# Side-chain swaps in a minibinder against a BlaI/MecI/CopY family regulator

The target is a transcriptional regulator of the BlaI/MecI/CopY family from Acidobacteriota, or possibly one domain of it.

Target sequence: MTKLELELMQIIWRIGAGTVSAVQAELGRPLAYTTVQTMLNILERKGKLRRELEGRAYVYSARVTEAKALGQGVRDLIDRMFGGSSEELVMSLLKNGDIDAARLAELTRRFDEEAKKS

The binding site is largely helical and faces both helices of a 92-residue minibinder.

Starting binder sequence: SETREKLDEVRAEIQATIKEIISTARQIMKAWKELKEAGGDSKEAKRLAKRIKRLFRKLARLFKRFDRLLARLEALQAKLEKEVAEEAAESQ

Here is the predicted structure of the unmutated complex.
């Protein structure tokens, strides 16, 4: 998602729903109506927004909630930081109770081998 | 509006929680690297293992808080969308 696309999604999440004019008014900088319209239609085509014709203008609303975007984004970041094994390591620590140094070193070696394959 | 104010409050709590999650994950990775270098049975390895366990317990608590805040955010977002749709219908 580009910086402008994220900015527009953040506006939609903040105002709930809006027309091209409503979104344009919420921008902190001047962009042409047609530029905003084009970008909202791109987001709709990508499945990030939906639109409904209400009277003579489309009203855009989010198909991807802010909660889903944040939840997936943070989990993806943590998974990448741990090489995709963060949940397995956490579950191992919780299931086994006390972690001793030898067991943790063994788990670490296993995850290093997985990270080299990725 | 009141719903927007509640959304902003939850967003601030979420941002703070995300910062703590990322910071905790970085501390785990640093301690994990140090553990690999220390060897399995040294006193340093035992201290690092206890620290890593404590950090993972903190990370689990932070994710539980994060998920609770995300659920609150989603509920408030749905409420805002309903309010906006109702206002638009009344204006016609």
């Amino acid at each position: 998602m580009t910086k402008l696309e994220l900015e527009l999604m953040q506006i939609i999440w903040r105002i709930g729903a809006g027309t091209v004019s409503a979104v344009q008014a919420e921008l902190g900088r001047p962009l042409a109506y047609t530029t905003v319209q084009t970008m909202l239609n791109i987001l709709e085509r990508k499945g990030k927004l939906r639109r409904e014709l209400e009277g003579r203008a489309y009203v855009y609303s989010a198909r991807v909630t802010e909660a889903k975007a944040l939840g997936q984004g943070v989990r993806d970041l943590i998974d990448r930081m741990f090489g995709g094994s963060s949940e397995e390591l956490v579950m191992s620590l919780l299931k086994n109770g006390d972690i001793d140094a030898a067991r943790l070193a063994e788990l670490t070696r296993r995850f290093d081998e997985e990270a080299k394959k990725s | 509006s009141e719903t927007r104010e509640k959304l902003d409050e939850v967003r601030a709590e979420i941002q703070a929680t995300i910062k703590e999650i990322i910071s905790t994950a970085r501390q785990i990775m640093k301690a994990w690297k140090e553990l690999k270098e220390a060897g399995g049975d040294s006193k340093e390895a035992k201290r690092l293992a206890k620290r890593i366990k404590r950090l993972f317990r903190k990370l689990a608590r932070l994710f539980k808080r994060f998920d609770r805040l995300l659920a609150r955010l989603e509920a408030l977002q749905a409420k805002l969308e309903k309010e906006v749709a109702e206002e638009a219908a009344e204006s016609q």

At one end of the site, the target presents the backbone from Trp13 to Ala17, together with Thr65, Glu66 and Ala67. A hydrophobic surface continues through its Leu70, Val74, Ile78, Met81 and Phe82 toward Phe111. All structures and outcomes described here are computed, and none has been confirmed by experiment. Each mutant is compared with the parent sequence, meaning the best design at that point.

## Arg26 to Met and Ala88 to Val

Swapping Arg26 to Met and Ala88 to Val is expected to enhance affinity. In the binder's first helix, Arg26 rests against target Met81, whereas methionine only grazes it. Position 88, in the second helix, hardly reaches target Glu54 with either side chain. These contacts do not explain the gain, and neither swap can be credited alone. Both enter the parent sequence.

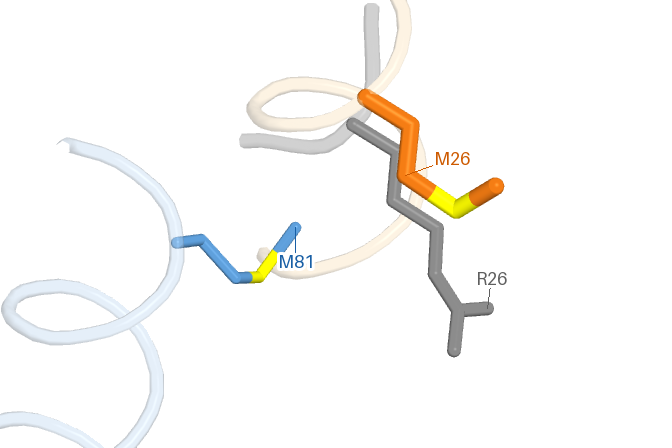
Arg26 to Met beside target Met81, with the old side chain gray, the new one orange and the target blue. Dashes in these pictures mark polar contacts in a single prediction; only those that persist from model to model count as bonds in the text.

## Glu74 to Ile

Glu74 to Ile is predicted to be very harmful. The second-helix glutamate lies against target Thr65 and Ala67. Isoleucine keeps only Ala67, although binder Ile14 gains contact with target Leu70. A polar side chain probably suits the threonine hydroxyl better than a branched hydrocarbon does, and Glu74 stays.

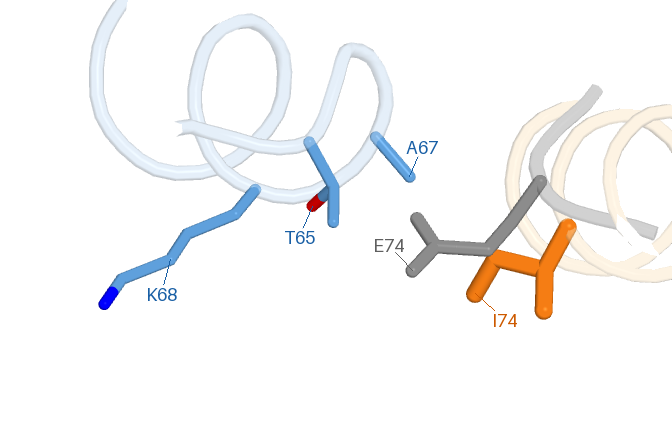
Glu74 to Ile with target Thr65, Ala67 and Lys68.

## Glu81 to Thr

The swap of Glu81 to Thr is predicted to be helpful. Both residues touch target Gly16 from the second helix, but threonine adds a hydrogen bond to its backbone, and binder Val88 now meets target Val59. Glycine leaves the loop backbone accessible, which plausibly favors a short hydroxyl side chain. Thr81 is carried forward.

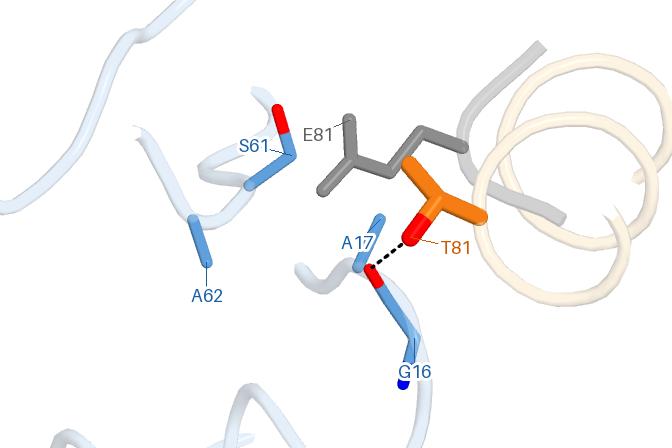
Glu81 to Thr with target Gly16, Ala17, Ser61 and Ala62.

## Trp32 to Leu and Ala60 to Thr

Together, Trp32 to Leu and Ala60 to Thr are predicted to be harmless, without benefit. The first-helix tryptophan touches target Ser86, Glu87 and Phe111, while leucine touches Thr108 and Phe111. Position 60 remains marginal, moving from target Leu104 to Leu93. Binder Leu35, Ile52 and Phe56 lose contacts, but keeping a hydrophobic group on Phe111 may suffice. The parent sequence stands.

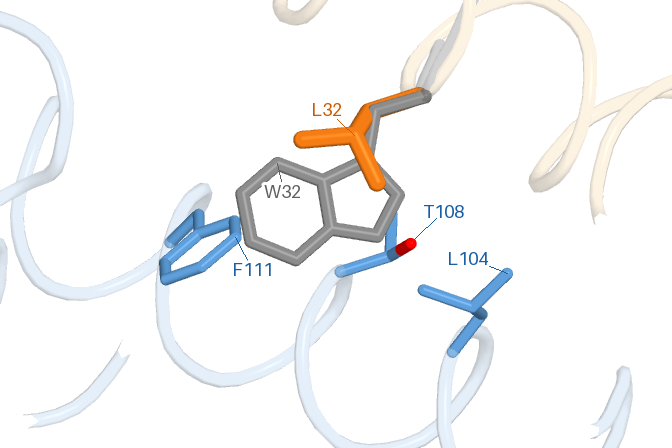
Trp32 to Leu with target Leu104, Thr108 and Phe111, the old binder overlaid on the new pose.

## Ile28 to Val, Leu73 to Asn and Gln92 to Met

Combining Ile28 to Val, Leu73 to Asn and Gln92 to Met is expected to reduce affinity sharply. Valine preserves the contact with target Phe82, and terminal residue 92 trades target Gly55 for a glancing touch on Arg56. Asparagine gives up leucine's close fit against target Glu66 and Ala67, while neighboring binder Glu74 loses a hydrogen bond to target Thr65. Position 73 is a likely but unproven cause, and no swap is kept.

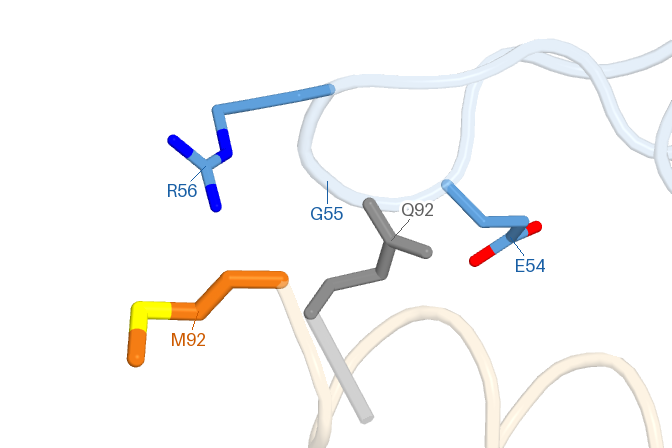
Gln92 to Met with target Glu54, Gly55 and Arg56.

## Phe66 to Tyr and Leu73 to Tyr

The mutant with Phe66 to Tyr and Leu73 to Tyr is predicted to be very harmful to binding. In the parent's second helix, Phe66 covers target Leu70, Gly71 and Val74, and Leu73 meets Glu66 and Ala67. The mutant cannot be placed reliably and is discarded. Added bulk or buried hydroxyl groups could be responsible.

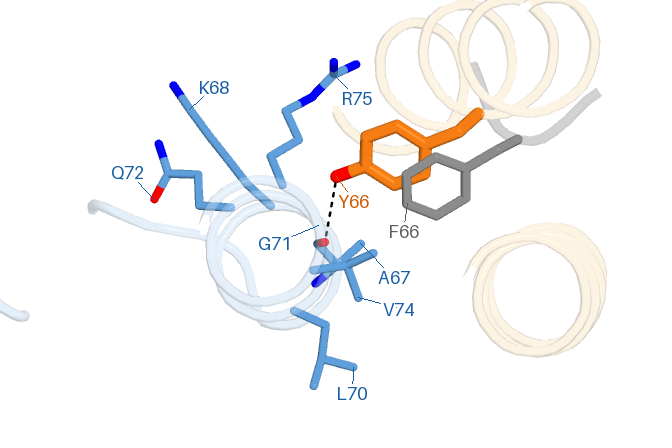
Phe66 to Tyr with nearby target residues including Leu70, Gly71 and Val74.

## Arg11 to Phe

Arg11 to Phe is expected to reduce affinity greatly. From the first helix, arginine donates a hydrogen bond to the backbone of target Trp13 and forms a salt bridge with Glu66. Phenylalanine can do neither and merely brushes target Glu66 and Leu70. The lost polar bonds probably account for the decline, and Arg11 remains.

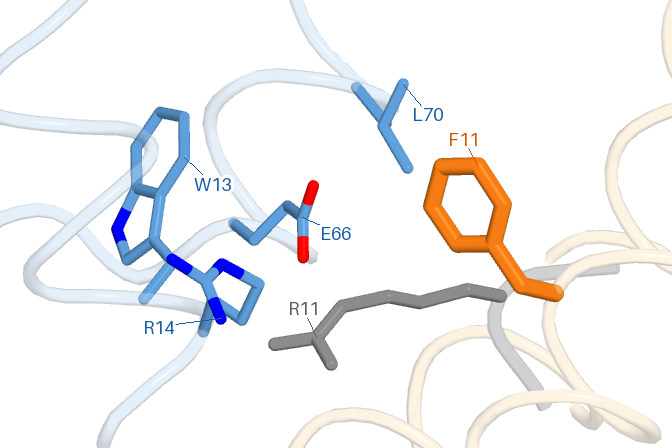
Arg11 to Phe with target Trp13, Arg14, Glu66 and Leu70.

## Gly40 to Pro

Changing Gly40 to Pro is expected to leave affinity about the same. This binder loop glycine shares a backbone hydrogen bond with target Ser118, whereas proline has no lasting contact. The binder shifts, loosening around target Phe111 and Ala115 while its Ile21 reaches target Val74. The loop bond appears dispensable, but the swap is not adopted.

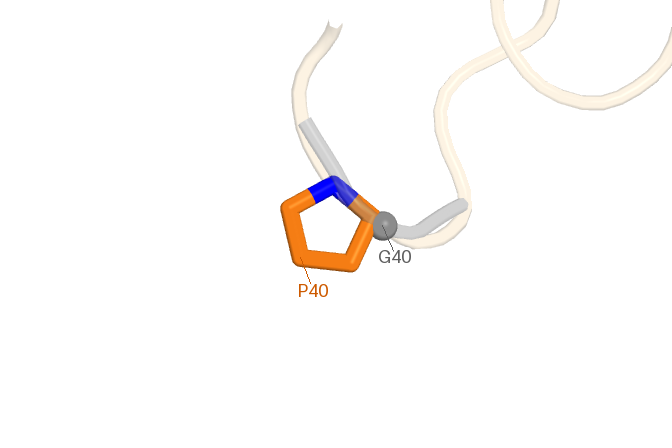
Gly40 to Pro, the old binder overlaid on the new pose, with no target residue near enough to draw.

## Phe56 to Tyr, Leu80 to Ile and Gln92 to Arg

Phe56 to Tyr, Leu80 to Ile and Gln92 to Arg are jointly predicted to be very harmful. Phe56 nestles against target Val90, Leu107 and Phe111, but tyrosine finds no stable partner in a shifted pose. Ile80 only skims target Ile15 and Gly16, where leucine fits closely, and residue 92 stays on target Gly55. A hydroxyl may suit the hydrophobic patch poorly, though altered branching at position 80 could also matter. The mutant is rejected.

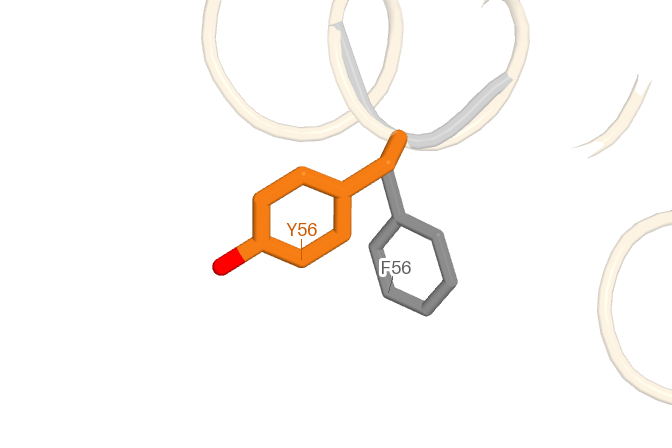
Phe56 to Tyr, the old binder overlaid on the new pose, with no target residue within drawing range.

## Leu73 to Glu

On its own, Leu73 to Glu is expected to reduce affinity severely. Leucine sits against target Glu66 and Ala67, and with glutamate no dependable pose emerges. Repulsion from Glu66 and loss of nonpolar contact are both plausible reasons. The parent sequence keeps leucine.

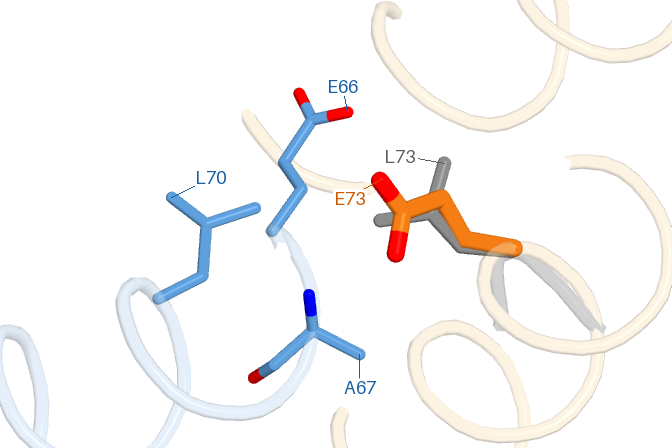
Leu73 to Glu with target Glu66, Ala67 and Leu70, the mutant overlaid on the parent's pose.

## Phe66 to Leu and Val84 to Ala

Pairing Phe66 to Leu with Val84 to Ala is predicted to be harmless. Leucine retains target Val74 but releases Leu70 and Gly71, while binder Ile21 joins it on Val74. Alanine keeps valine's contact with target Ala17 and adds Gly16. Smaller nonpolar residues thus seem acceptable in this combination, but with no advantage they are not retained.

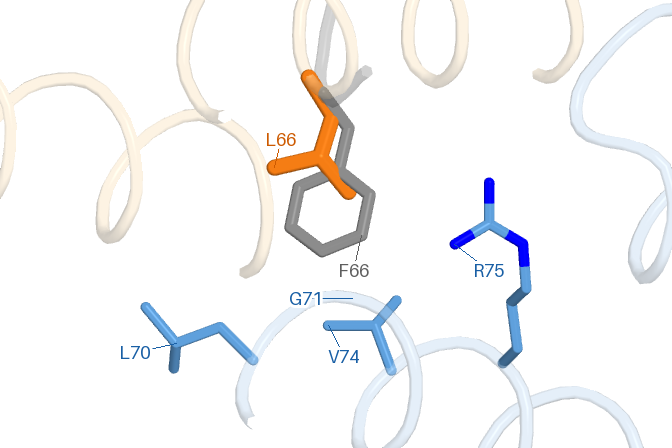
Phe66 to Leu with target Leu70, Gly71, Val74 and Arg75.

## Ile22 to Met and Thr81 to Leu

Ile22 to Met with Thr81 to Leu is expected to reduce affinity substantially. First-helix residue 22 stays on target Leu77 and exchanges Met81 for Ile78. Leu81 still touches target Gly16, but its side chain cannot hydrogen bond to the backbone, and binder Glu74 loses its bond to target Thr65. These polar losses are a reasonable explanation, although the swaps are not separated. Neither is kept.

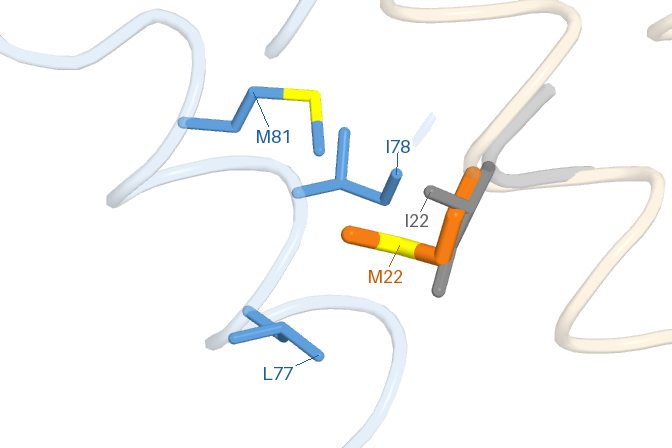
Ile22 to Met with target Leu77, Ile78 and Met81.

## Ile18 to Arg, Thr81 to Ala and Val84 to Ile

Taken together, Ile18 to Arg, Thr81 to Ala and Val84 to Ile are predicted to be highly harmful. Arginine replaces isoleucine against target Val74, bringing charge near a hydrophobic surface. Residues 81 and 84 disengage from target Gly16 and Ala17, the pose moves, and binder Arg11 loses its bond to target Trp13. New contacts elsewhere apparently fail to compensate, and the parent sequence is unchanged.

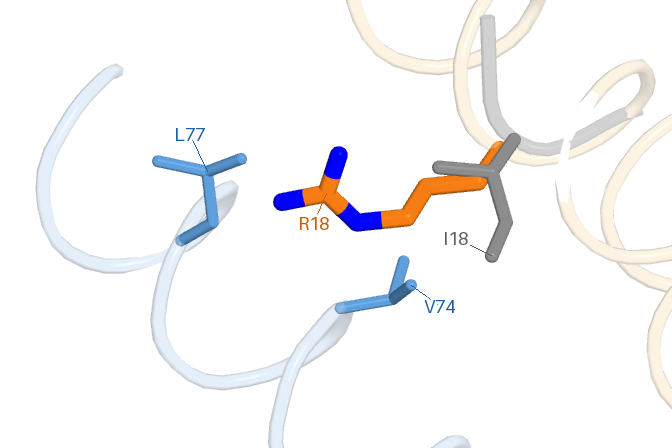
Ile18 to Arg with target Val74 and Leu77, the old binder overlaid on the new pose.

## Leu73 to Arg

Leu73 to Arg is expected to reduce affinity drastically. Arginine might in principle pair with target Glu66, yet leucine's fit against Glu66 and Ala67 gives way to an uncertain placement. Since either charge fares badly, the position probably needs a compact nonpolar side chain. Leu73 stays.

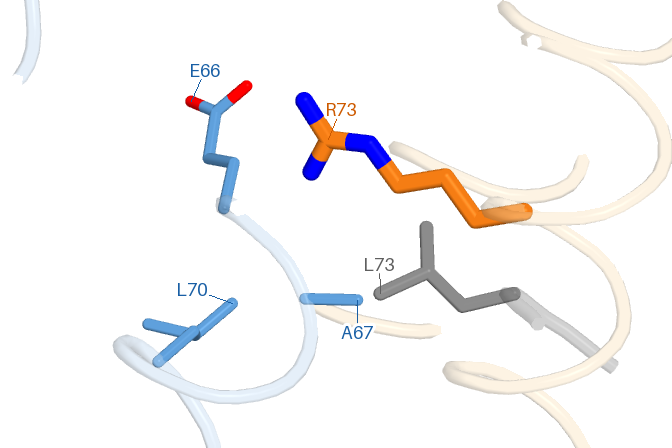
Leu73 to Arg with target Glu66, Ala67 and Leu70.

## Phe66 to Gln and Leu70 to Trp

Swapping binder Phe66 to Gln and Leu70 to Trp is predicted to be very harmful. Between them, the original residues cover target Ala67, Leu70, Gly71 and Val74. The mutant has no trustworthy pose and is dropped. Glutamine may be too polar, or tryptophan too large, for this close meeting of helices.

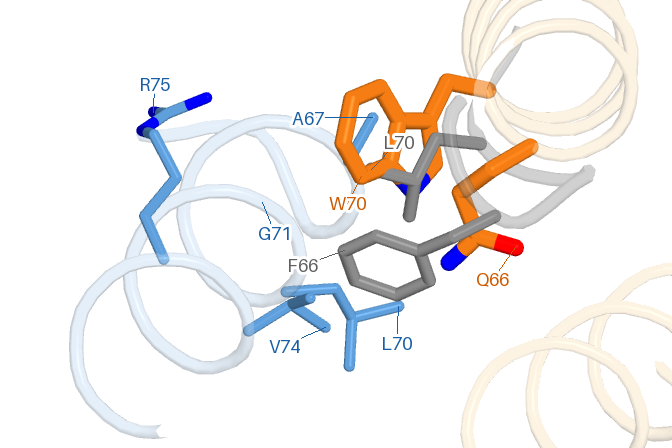
Binder Leu70 to Trp and Phe66 to Gln with target Ala67, Leu70, Gly71, Val74 and Arg75.

## Gly39 to Pro, Asp41 to Gly and Gln77 to Ser

Gly39 to Pro, Asp41 to Gly and Gln77 to Ser are together expected to enhance affinity. In the binder loop, Gly39 brushes target Ser118 and Asp41 brushes Ala115 and Lys116, while second-helix Gln77 hydrogen bonds to the backbone of target Trp13. None of the replacements touches the target consistently, so the contacts leave the gain unexplained. All three join the parent sequence.

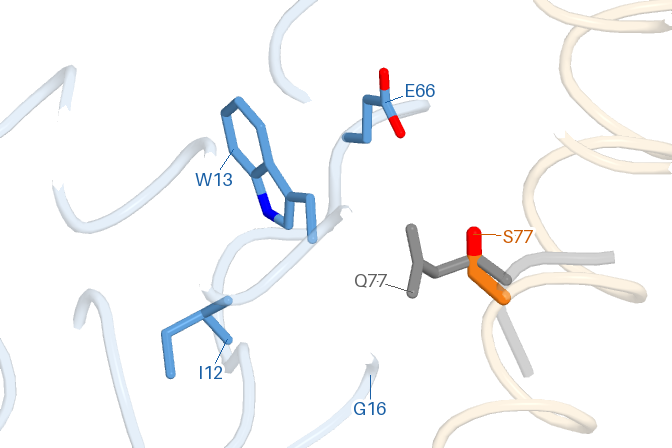
Gln77 to Ser with target Ile12, Trp13, Gly16 and Glu66.

## Ile21 to Val, Leu59 to Val and Leu80 to Phe

The combination of Ile21 to Val, Leu59 to Val and Leu80 to Phe is predicted to be strongly harmful. Shortening residue 21 weakens its contact with target Ile78, and residue 59 remains peripheral. Phe80 leaves leucine's place on target Ile15 and Gly16 to graze Arg14, and binder Thr81 loses its hold on Gly16. The ring may fit this loop poorly, though its effect is not isolated. The swaps are discarded.

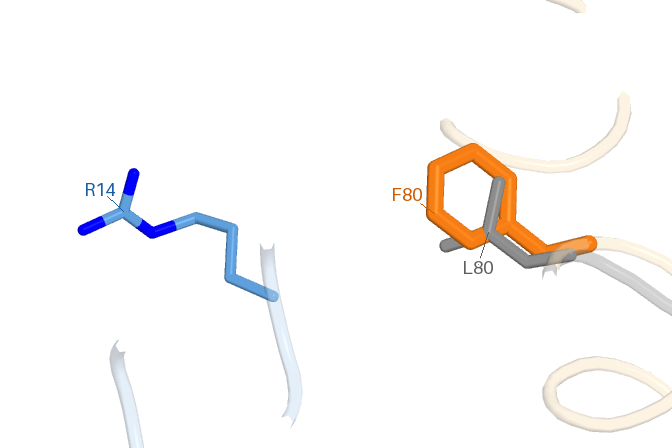
Leu80 to Phe with target Arg14, the old binder overlaid on the new pose.

## Arg11 to Gln and Ile52 to Val

Arg11 to Gln with Ile52 to Val is expected to reduce affinity greatly. Glutamine hydrogen bonds to target Glu66 but lacks arginine's salt bridge and its bond to Trp13. In the second helix, valine loses isoleucine's contact with target Phe111. Either loss could contribute, and the parent sequence is retained.

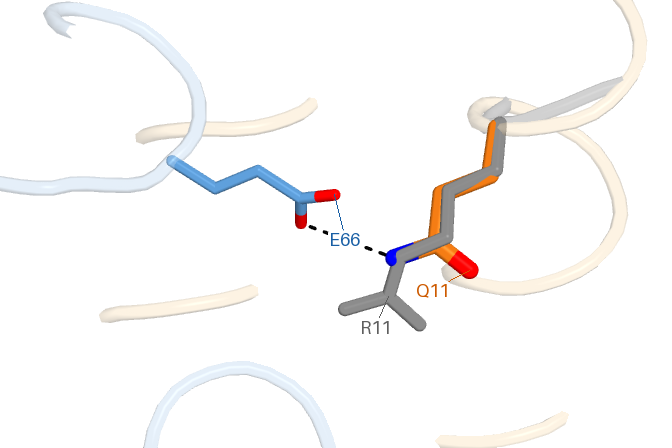
Arg11 to Gln with target Glu66, the old binder overlaid on the new pose.

## The resulting design and the target's preferences

The best design carries Arg26 to Met, Gly39 to Pro, Asp41 to Gly, Gln77 to Ser, Glu81 to Thr and Ala88 to Val. Its interface is modelled with confidence, and its predicted affinity is far above that of the starting binder.

Final binder sequence: SETREKLDEVRAEIQATIKEIISTAMQIMKAWKELKEAPGGSKEAKRLAKRIKRLFRKLARLFKRFDRLLARLEALSAKLTKEVAEEVAESQ

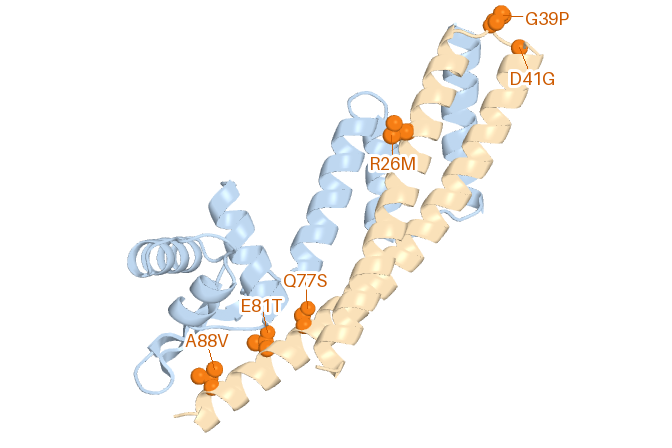
The final complex, with the target pale blue, the binder pale orange and side chains that differ from the start as orange spheres.

The predictions favor a long hydrophobic face with specific polar anchors. Single swaps support binder Arg11 for target Trp13 and Glu66, a polar Glu74 beside target Thr65, a short hydrogen-bonding Thr81 at target Gly16, and a nonpolar Leu73 against target Glu66 and Ala67. In the model, binder Ile18, Ile21, Ile22, Ile28, Met29, Phe63, Phe66 and Leu70 line the target helix from Ala67 to Phe82. Binder Trp32, Ile52 and Phe56 surround target Phe111, and Leu80 rests on target Ile15 and Gly16, although their individual contributions are not isolated.

Leucine appears tolerable at binder positions 32 and 66. The predictions disfavor charge at position 73 and hydrophobic replacements for the polar anchors. Less certainly, because the evidence comes from combined swaps, they also disfavor polar groups at positions 18, 56 and 66 and bulky rings at positions 70 and 80.